# Mutations at a minibinder interface with an oxidoreductase domain

Target, an oxidoreductase FAD/NAD(P)-binding domain-containing protein from Katanobacteria: MFLATGSGCAPFRCMIEHALREKGYTKPITLYIGLNHSQDVFWIDYLENLKREFTNFNYKIAVWKPDNSWKGHVGFITDLVKQDYPDASQCSAYLCGAKPMIDSATELLKQLGCLEKRIYMEKF

Starting minibinder, 72 residues: SIVLNMSEKELKEYIEKLAKENGAIAYKDEFILGNSRFISLVFEKGEVYSFKVYKENGKQLVEIFPLYLNLD

Backbone model:
Amino acid sequence: MFLATGSGCAPFRCMIEHALREKGYTKPITLYIGLNHSQDVFWIDYLENLKREFTNFNYKIAVWKPDNSWKGHVGFITDLVKQDYPDASQCSAYLCGAKPMIDSATELLKQLGCLEKRIYMEKF
Amino acid sequence: SIVLNMSEKELKEYIEKLAKENGAIAYKDEFILGNSRFISLVFEKGEVYSFKVYKENGKQLVEIFPLYLNLD
């Protein structure tokens, strides 16, 4: 799984594309994108196309200060990870973004059984 | 991540050095998001470098995100 806030999604786009297109990776990949505002949402057409092309790829977006037009998840991507992976013991996790997200996601993933050695992070 | 003041020439030289150290570039992605240009590279050995290129106070800054992709 890949957890990003803001521009932290940039390396993950490249890494996911490489895994799917060059390495033929067939295990589930989920990209979680956390944003502050609903007008910050990006890549929807791109991500929908990638999801159609690769059945093992999915993405989810959380917005914590949305406007009234936002119909997706209101809150943090960690809420979505908990819903999707009540047991994360078989997962690798990549975290890139704001320190509060990295810290909360790391704590949650350990509580869900993810091995610390399988949690990879880069702060920005 | 680290932030450096880099010209386009210096950025190109940095990437060439990485290719010598980490093997050939296996995958490249480049796009503009907001006021920033992003370049992301996966090297054959699994090293990943992402560059956020932006301007501040008339200077070009490059934020460098080193990662590693492990496909178990």

The site includes a helical stretch of the target from Ser7 to Lys23, nearby Phe42 and Trp43, and strands bearing Tyr94, Cys96 and Glu122. The binder covers it with a β-sheet and both chain ends. All structures and binding effects described here are computed, not measured. Each mutant is built on and compared with the baseline, the best design up to that point.

## 1. Leu71Phe

The Leu71Phe mutant is set against the baseline, and its predicted binding is inferior. Leu71, in the binder's tail, rests against target Ala19, Lys23 and Tyr25. Phenylalanine keeps Ala19 and Tyr25 but loses Lys23, suggesting that a flat ring fits here less well than leucine's branched tip.

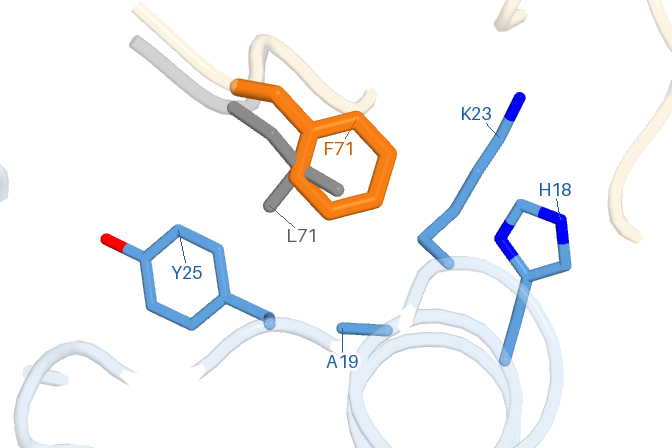
Leu71Phe near target His18, Ala19, Lys23 and Tyr25, with the old side chain gray, the new one orange and target residues blue. Here and below, any dashes link polar atoms that lie close in one sampled model; the description keeps to bonds found in a majority of the models.

## 2. Leu33Gln

Following Leu33Gln, the target is expected to be bound better than by the baseline. Both side chains, on the binder's second strand, lie against target Phe42. Elsewhere, binder Lys52 gains a hydrogen bond to target Ser7, and binder Leu67 reaches target Met15. Glutamine may suit this spot by preserving the packing while adding a polar tip. The mutation is carried forward.

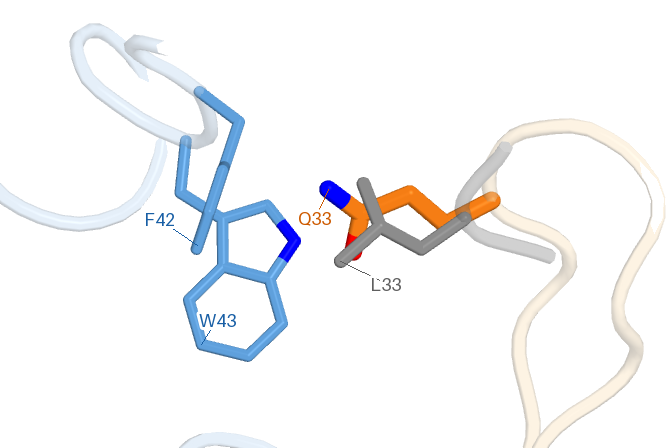
Leu33Gln with target Phe42 and Trp43.

## 3. Phe31Tyr and Leu71Ile

Put simply, Phe31Tyr with Leu71Ile makes the modelled binder hold the target far less tightly. Tyrosine retains the contacts of Phe31 with target Ala10, Arg13 and Trp43. Isoleucine, which branches closer to the backbone than leucine, only grazes target Lys23, and binder Val42 and Leu67 lose target Met15. The contacts point toward position 71, but neither mutation is isolated.

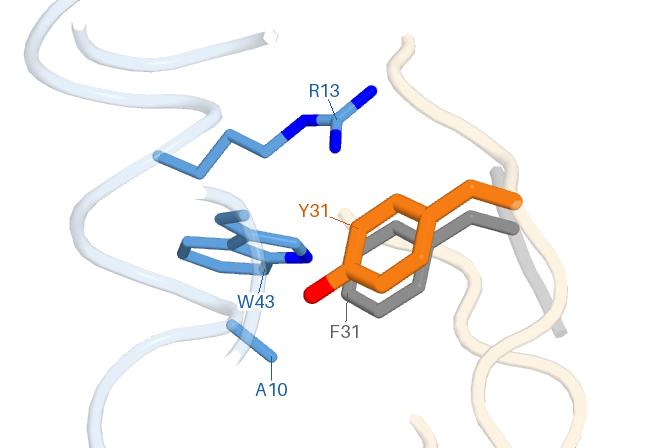
Phe31Tyr with target Ala10, Arg13 and Trp43.

## 4. Val42Ile and Phe65Ala

Val42Ile with Phe65Ala is a large predicted loss, and the mutant cannot be placed reliably on the target. In the baseline's sheet, Val42 meets target Cys14, Met15 and His18, while Phe65 meets target Cys96, Glu122 and Phe124. Isoleucine could crowd the first patch, and alanine could leave a gap at the second.

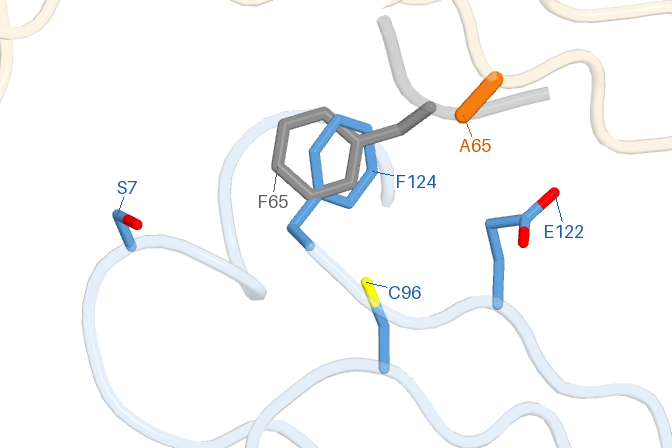
Phe65Ala with target Ser7, Cys96, Glu122 and Phe124.

## 5. Ala26Asn and Gln33Phe

With Ala26Asn and Gln33Phe, computed binding is inferior to the baseline's. Asparagine turns a marginal contact with target His18 into a hydrogen bond, and phenylalanine extends beyond target Phe42 to Gly6, Ser7 and Leu35. However, binder Tyr27 loses its hydrogen bond to target Glu17, and binder Ser1 loses backbone bonds to target Glu122 and Lys123. The local gains may come at the cost of fit elsewhere.

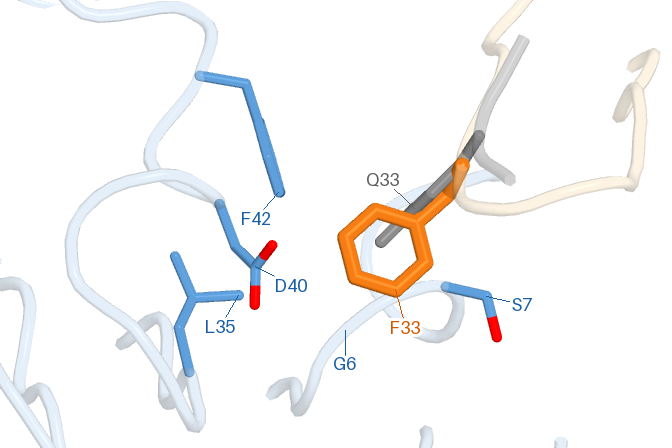
Gln33Phe with target Gly6, Ser7, Leu35, Asp40 and Phe42, the old binder overlaid on the new pose.

## 6. Leu71Ala

After Leu71Ala, the target is predicted to be bound far worse, and no dependable binding arrangement emerges. A methyl group probably cannot span target Ala19, Lys23 and Tyr25 as leucine does. Since nothing else is mutated, the result marks this tail side chain as a likely anchor.

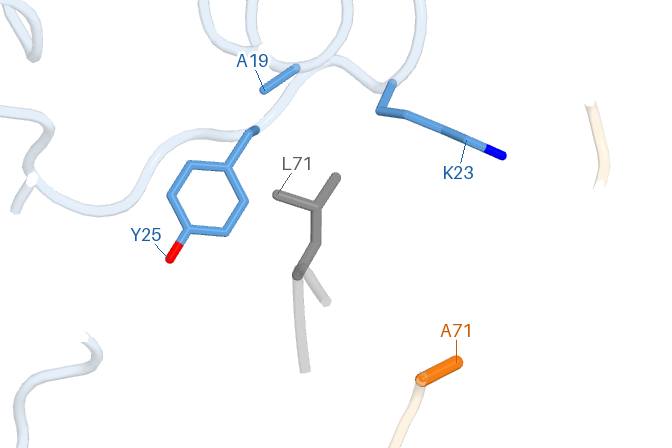
Leu71Ala with target Ala19, Lys23 and Tyr25, the mutant overlaid on the earlier design's pose.

## 7. Phe31Trp and Leu69Val

Phe31Trp and Leu69Val together make the modelled binder stick far less tightly. Tryptophan keeps target Ala10, Arg13 and Trp43, while the shorter valine in the tail keeps target Met15 but loses Tyr94. Contacts shift across the sheet, with binder Phe65 and Pro66 leaving target Glu122. Either the larger ring or the shorter tail residue could unsettle the fit.

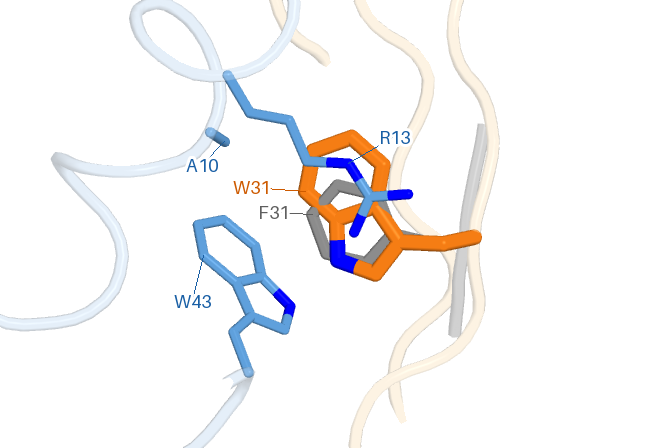
Phe31Trp with target Ala10, Arg13 and Trp43.

## 8. Tyr27His and Pro66Lys

Tyr27His with Pro66Lys is a predicted gain for binding. On the second strand, histidine keeps tyrosine's packing against target Glu17, His18 and Glu22, adds Cys14, and hydrogen-bonds to Glu22 instead of Glu17. On the fifth strand, Lys66 makes a backbone hydrogen bond to target Glu122, where proline only packed. Proline lacks a backbone NH, so its replacement may matter more than the added charge. Either mutation could account for the gain, and both enter the baseline.

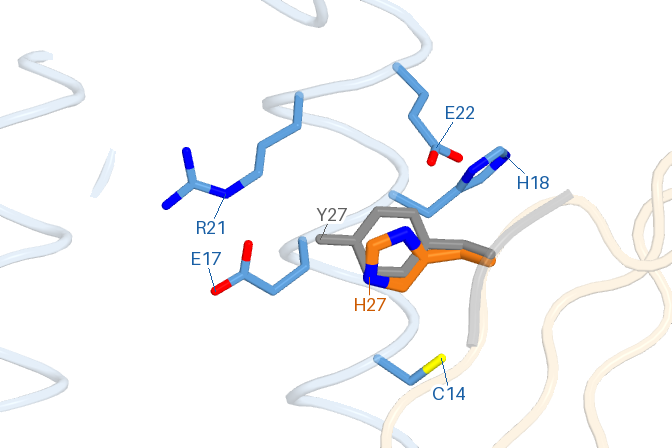
Tyr27His with target Cys14, Glu17, His18, Arg21 and Glu22.

## 9. Ser36Ala and Phe65Met

The mutant carrying Ser36Ala and Phe65Met falls below the baseline in predicted binding. Position 36 has no lasting target contact in either form. Methionine keeps target Glu122 and Phe124 but loses Cys96, and the hydrogen bonds from binder Lys52 and Lys66 disappear. A flexible chain may support this region less well than a ring.

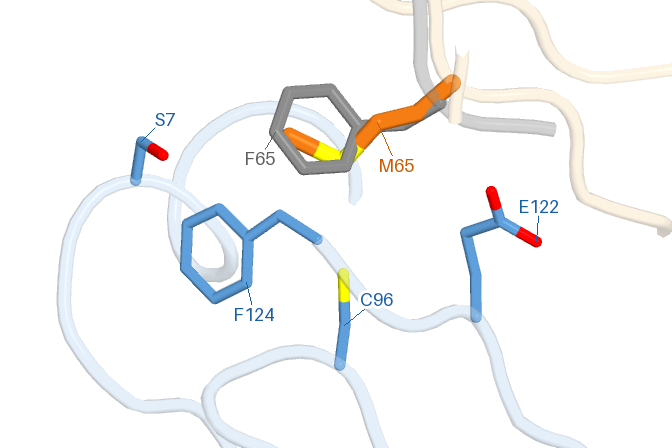
Phe65Met with target Ser7, Cys96, Glu122 and Phe124.

## 10. Lys17Glu and Phe65Met

Following Lys17Glu and Phe65Met, the target is expected to be bound worse. The charge reversal lies on the binder's helix, with no steady target contact. Methionine here keeps all of phenylalanine's partners and adds target Pro11, while binder Ser1 loses target Lys123 and Phe124. The two mutations' effects cannot be separated here.

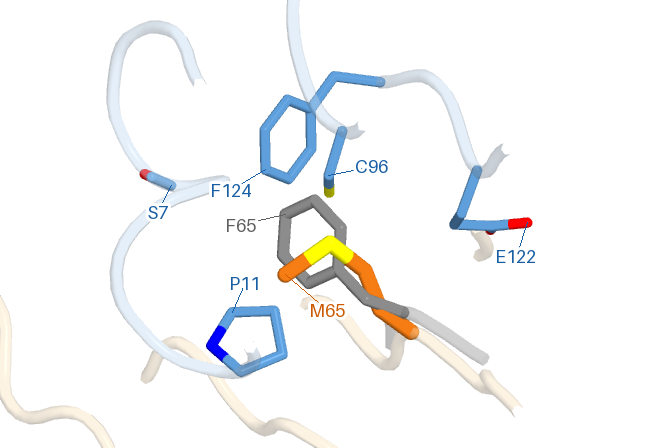
Phe65Met with target Ser7, Pro11, Cys96, Glu122 and Phe124.

## 11. Phe65Met

On its own, Phe65Met makes the modelled binder stick less tightly. Methionine touches target Pro11, Cys96 and Glu122 but not Phe124, and binder Lys52 loses its bond to target Ser7. This mutation could thus explain the two preceding losses. Its contacts vary among the mutants, suggesting that phenylalanine's rigid shape matters more than any one partner.

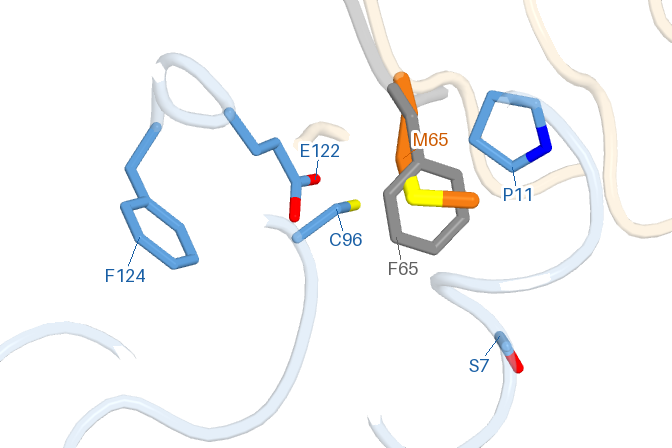
Phe65Met alone, with target Ser7, Pro11, Cys96, Glu122 and Phe124.

## 12. Leu41Phe and Phe65Met

Leu41Phe with Phe65Met is a computed loss for binding. Position 41, on the third strand, only brushes target Cys14 with either side chain. Methionine retains phenylalanine's partners, but binder Lys52 and Lys66 lose their hydrogen bonds and binder Leu67 leaves target Met15. The result resembles that of Phe65Met alone.

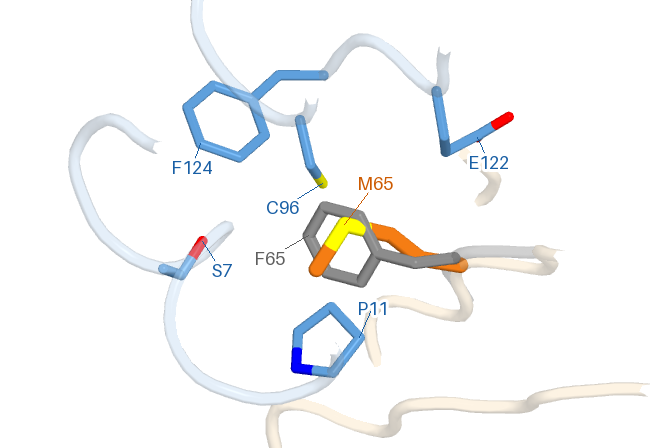
Phe65Met in the double mutant, with target Ser7, Pro11, Cys96, Glu122 and Phe124.

## 13. Glu21Lys and Leu41Phe

Set against the baseline, the Glu21Lys and Leu41Phe mutant is about equal in predicted binding. Helix position 21 stays off the interface, and position 41 still just grazes target Cys14. Binder Ser1 releases target Lys123 and Phe124 while binder Ile2 and Ile64 pick up Phe124, so these terminal contacts appear exchangeable. Neither mutation is kept.

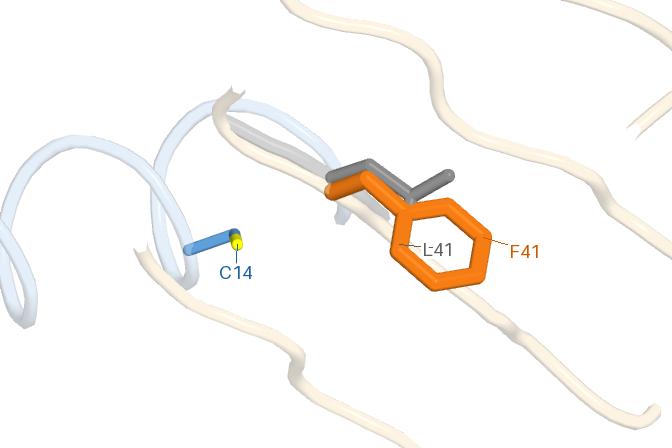
Leu41Phe with target Cys14.

## 14. Leu71Lys

With Leu71Lys, the target is predicted to be bound far worse. Leucine's packing against target Ala19, Lys23 and Tyr25 vanishes, and lysine finds no stable partner. Its charged tip probably favors water and may be repelled by target Lys23, so length alone appears not to replace leucine's nonpolar shape.

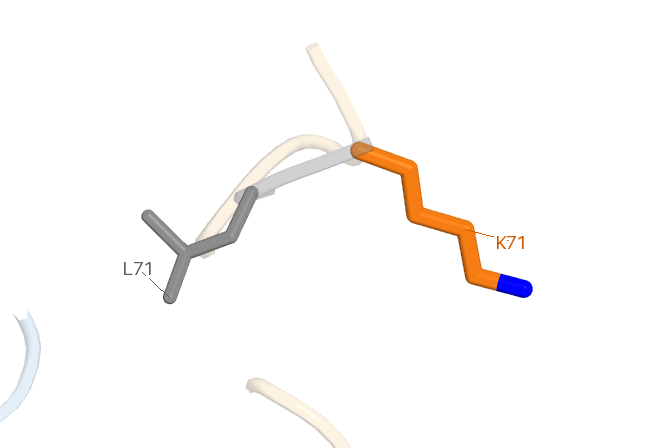
Leu71Lys, with the old binder overlaid on the new pose and no target residue close enough to draw.

## 15. Glu63Arg and Asp72Asn

Glu63Arg and Asp72Asn leave the modelled binder sticking much as before. Position 63, on the fifth strand, skims target Phe124 with either charge. The terminal Asn72 gives up aspartate's faint contact with target Lys27, and binder Asn70 loses a hydrogen bond to target Tyr120. These peripheral interactions seem to contribute little, and the baseline stands.

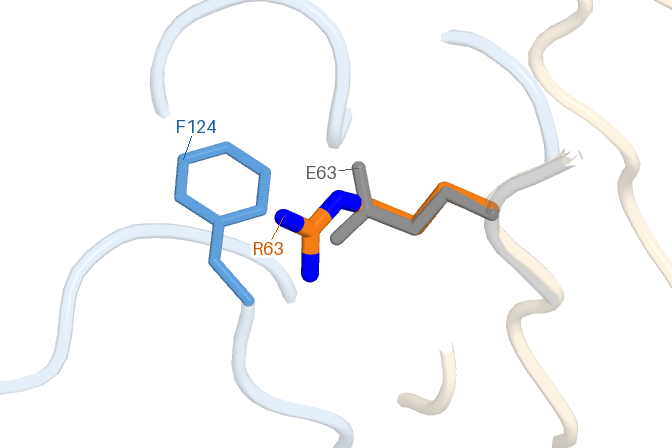
Glu63Arg with target Phe124.

## 16. Ser40Ala and Glu63Met

Ser40Ala with Glu63Met is a predicted loss. On the third strand, alanine still meets target Cys14 but lacks the hydroxyl that bonds Ser40 to the backbone of target Ala10. Position 63 remains marginal, and binder Asn70 again loses target Tyr120. Since that loss was tolerated in the preceding mutant, the missing serine bond is the likelier cause, though it is not tested alone.

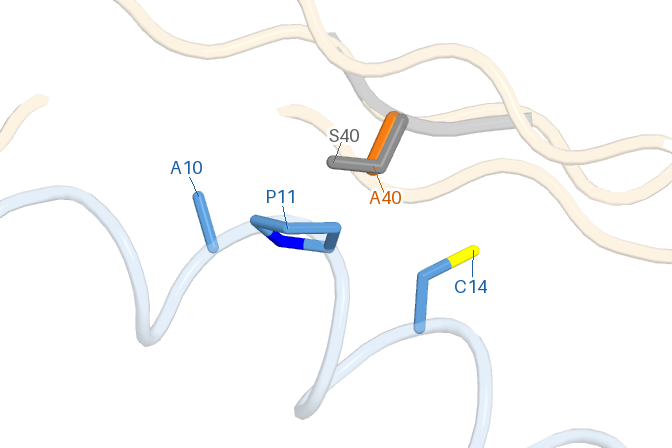
Ser40Ala with target Ala10, Pro11 and Cys14.

## 17. Glu47Tyr

The Glu47Tyr mutant is indistinguishable from the baseline in computed binding. Neither side chain at this fourth-strand position engages the target consistently, so the added ring presumably has nothing there to rest on. The mutation is not retained.

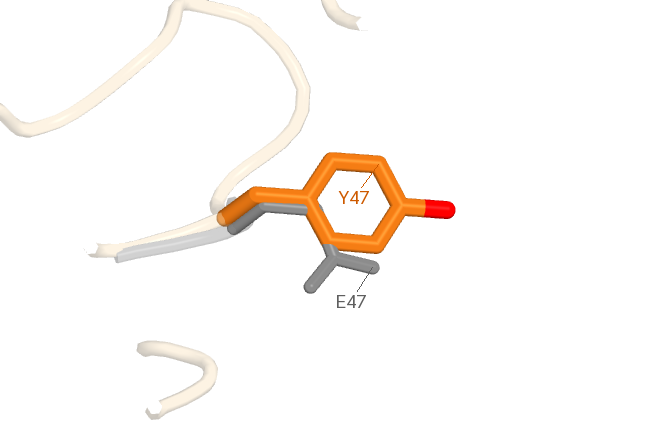
Glu47Tyr, with no target residue near enough to draw.

## 18. Lys66Tyr and Leu71Arg

Following Lys66Tyr and Leu71Arg, the target is expected to be bound worse. Tyrosine trades the backbone bond to target Glu122 for one to Lys123, and lies against Lys123 and Phe124. Arginine, like lysine before it, abandons target Ala19, Lys23 and Tyr25. That is the probable cost, although the contribution of tyrosine is unresolved.

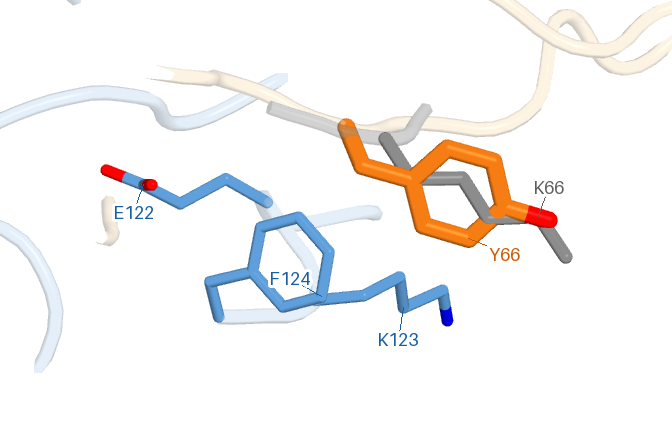
Lys66Tyr with target Glu122, Lys123 and Phe124.

## Final design

The best design is mutant 8, which combines Leu33Gln, Tyr27His and Pro66Lys: SIVLNMSEKELKEYIEKLAKENGAIAHKDEFIQGNSRFISLVFEKGEVYSFKVYKENGKQLVEIFKLYLNLD

It is predicted to bind far better than the starting design, with a confidently modelled interface. In this complex, binder Gln33 also hydrogen-bonds to target Trp43, which may help explain the advantage of its polar tip.

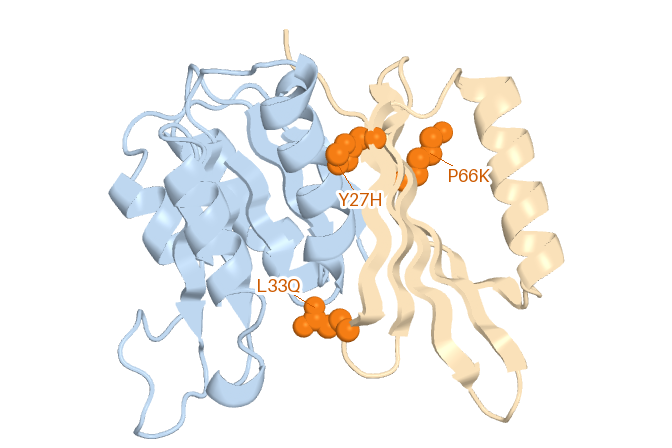
The final complex, with the target pale blue, the binder pale orange and side chains that differ from the start shown as orange spheres.

## What the target favors

The predictions favor two hydrophobic anchors on the binder: Leu71 against target Ala19, Lys23 and Tyr25, and Phe65 against target Cys96, Glu122 and Phe124. Every mutant altering either fares worse. Small, aromatic or positively charged replacements are best avoided at 71, as is methionine at 65.

Around these anchors, the predictions favor polar groups with specific partners: Gln33 by target Phe42 and Trp43 and, on evidence from paired mutations, His27 by target Glu22, a non-proline backbone at 66 by target Glu122, and the Ser40 hydroxyl by target Ala10. Binder Phe31, Val42 and Leu69 supply nonpolar packing and are safest left at their present size, though none is tested singly. Binder Asp29 forms a salt bridge with target Arg13 but is never varied. The mutations tried at binder positions 21, 41, 47, 63 and 72 offer no predicted gain.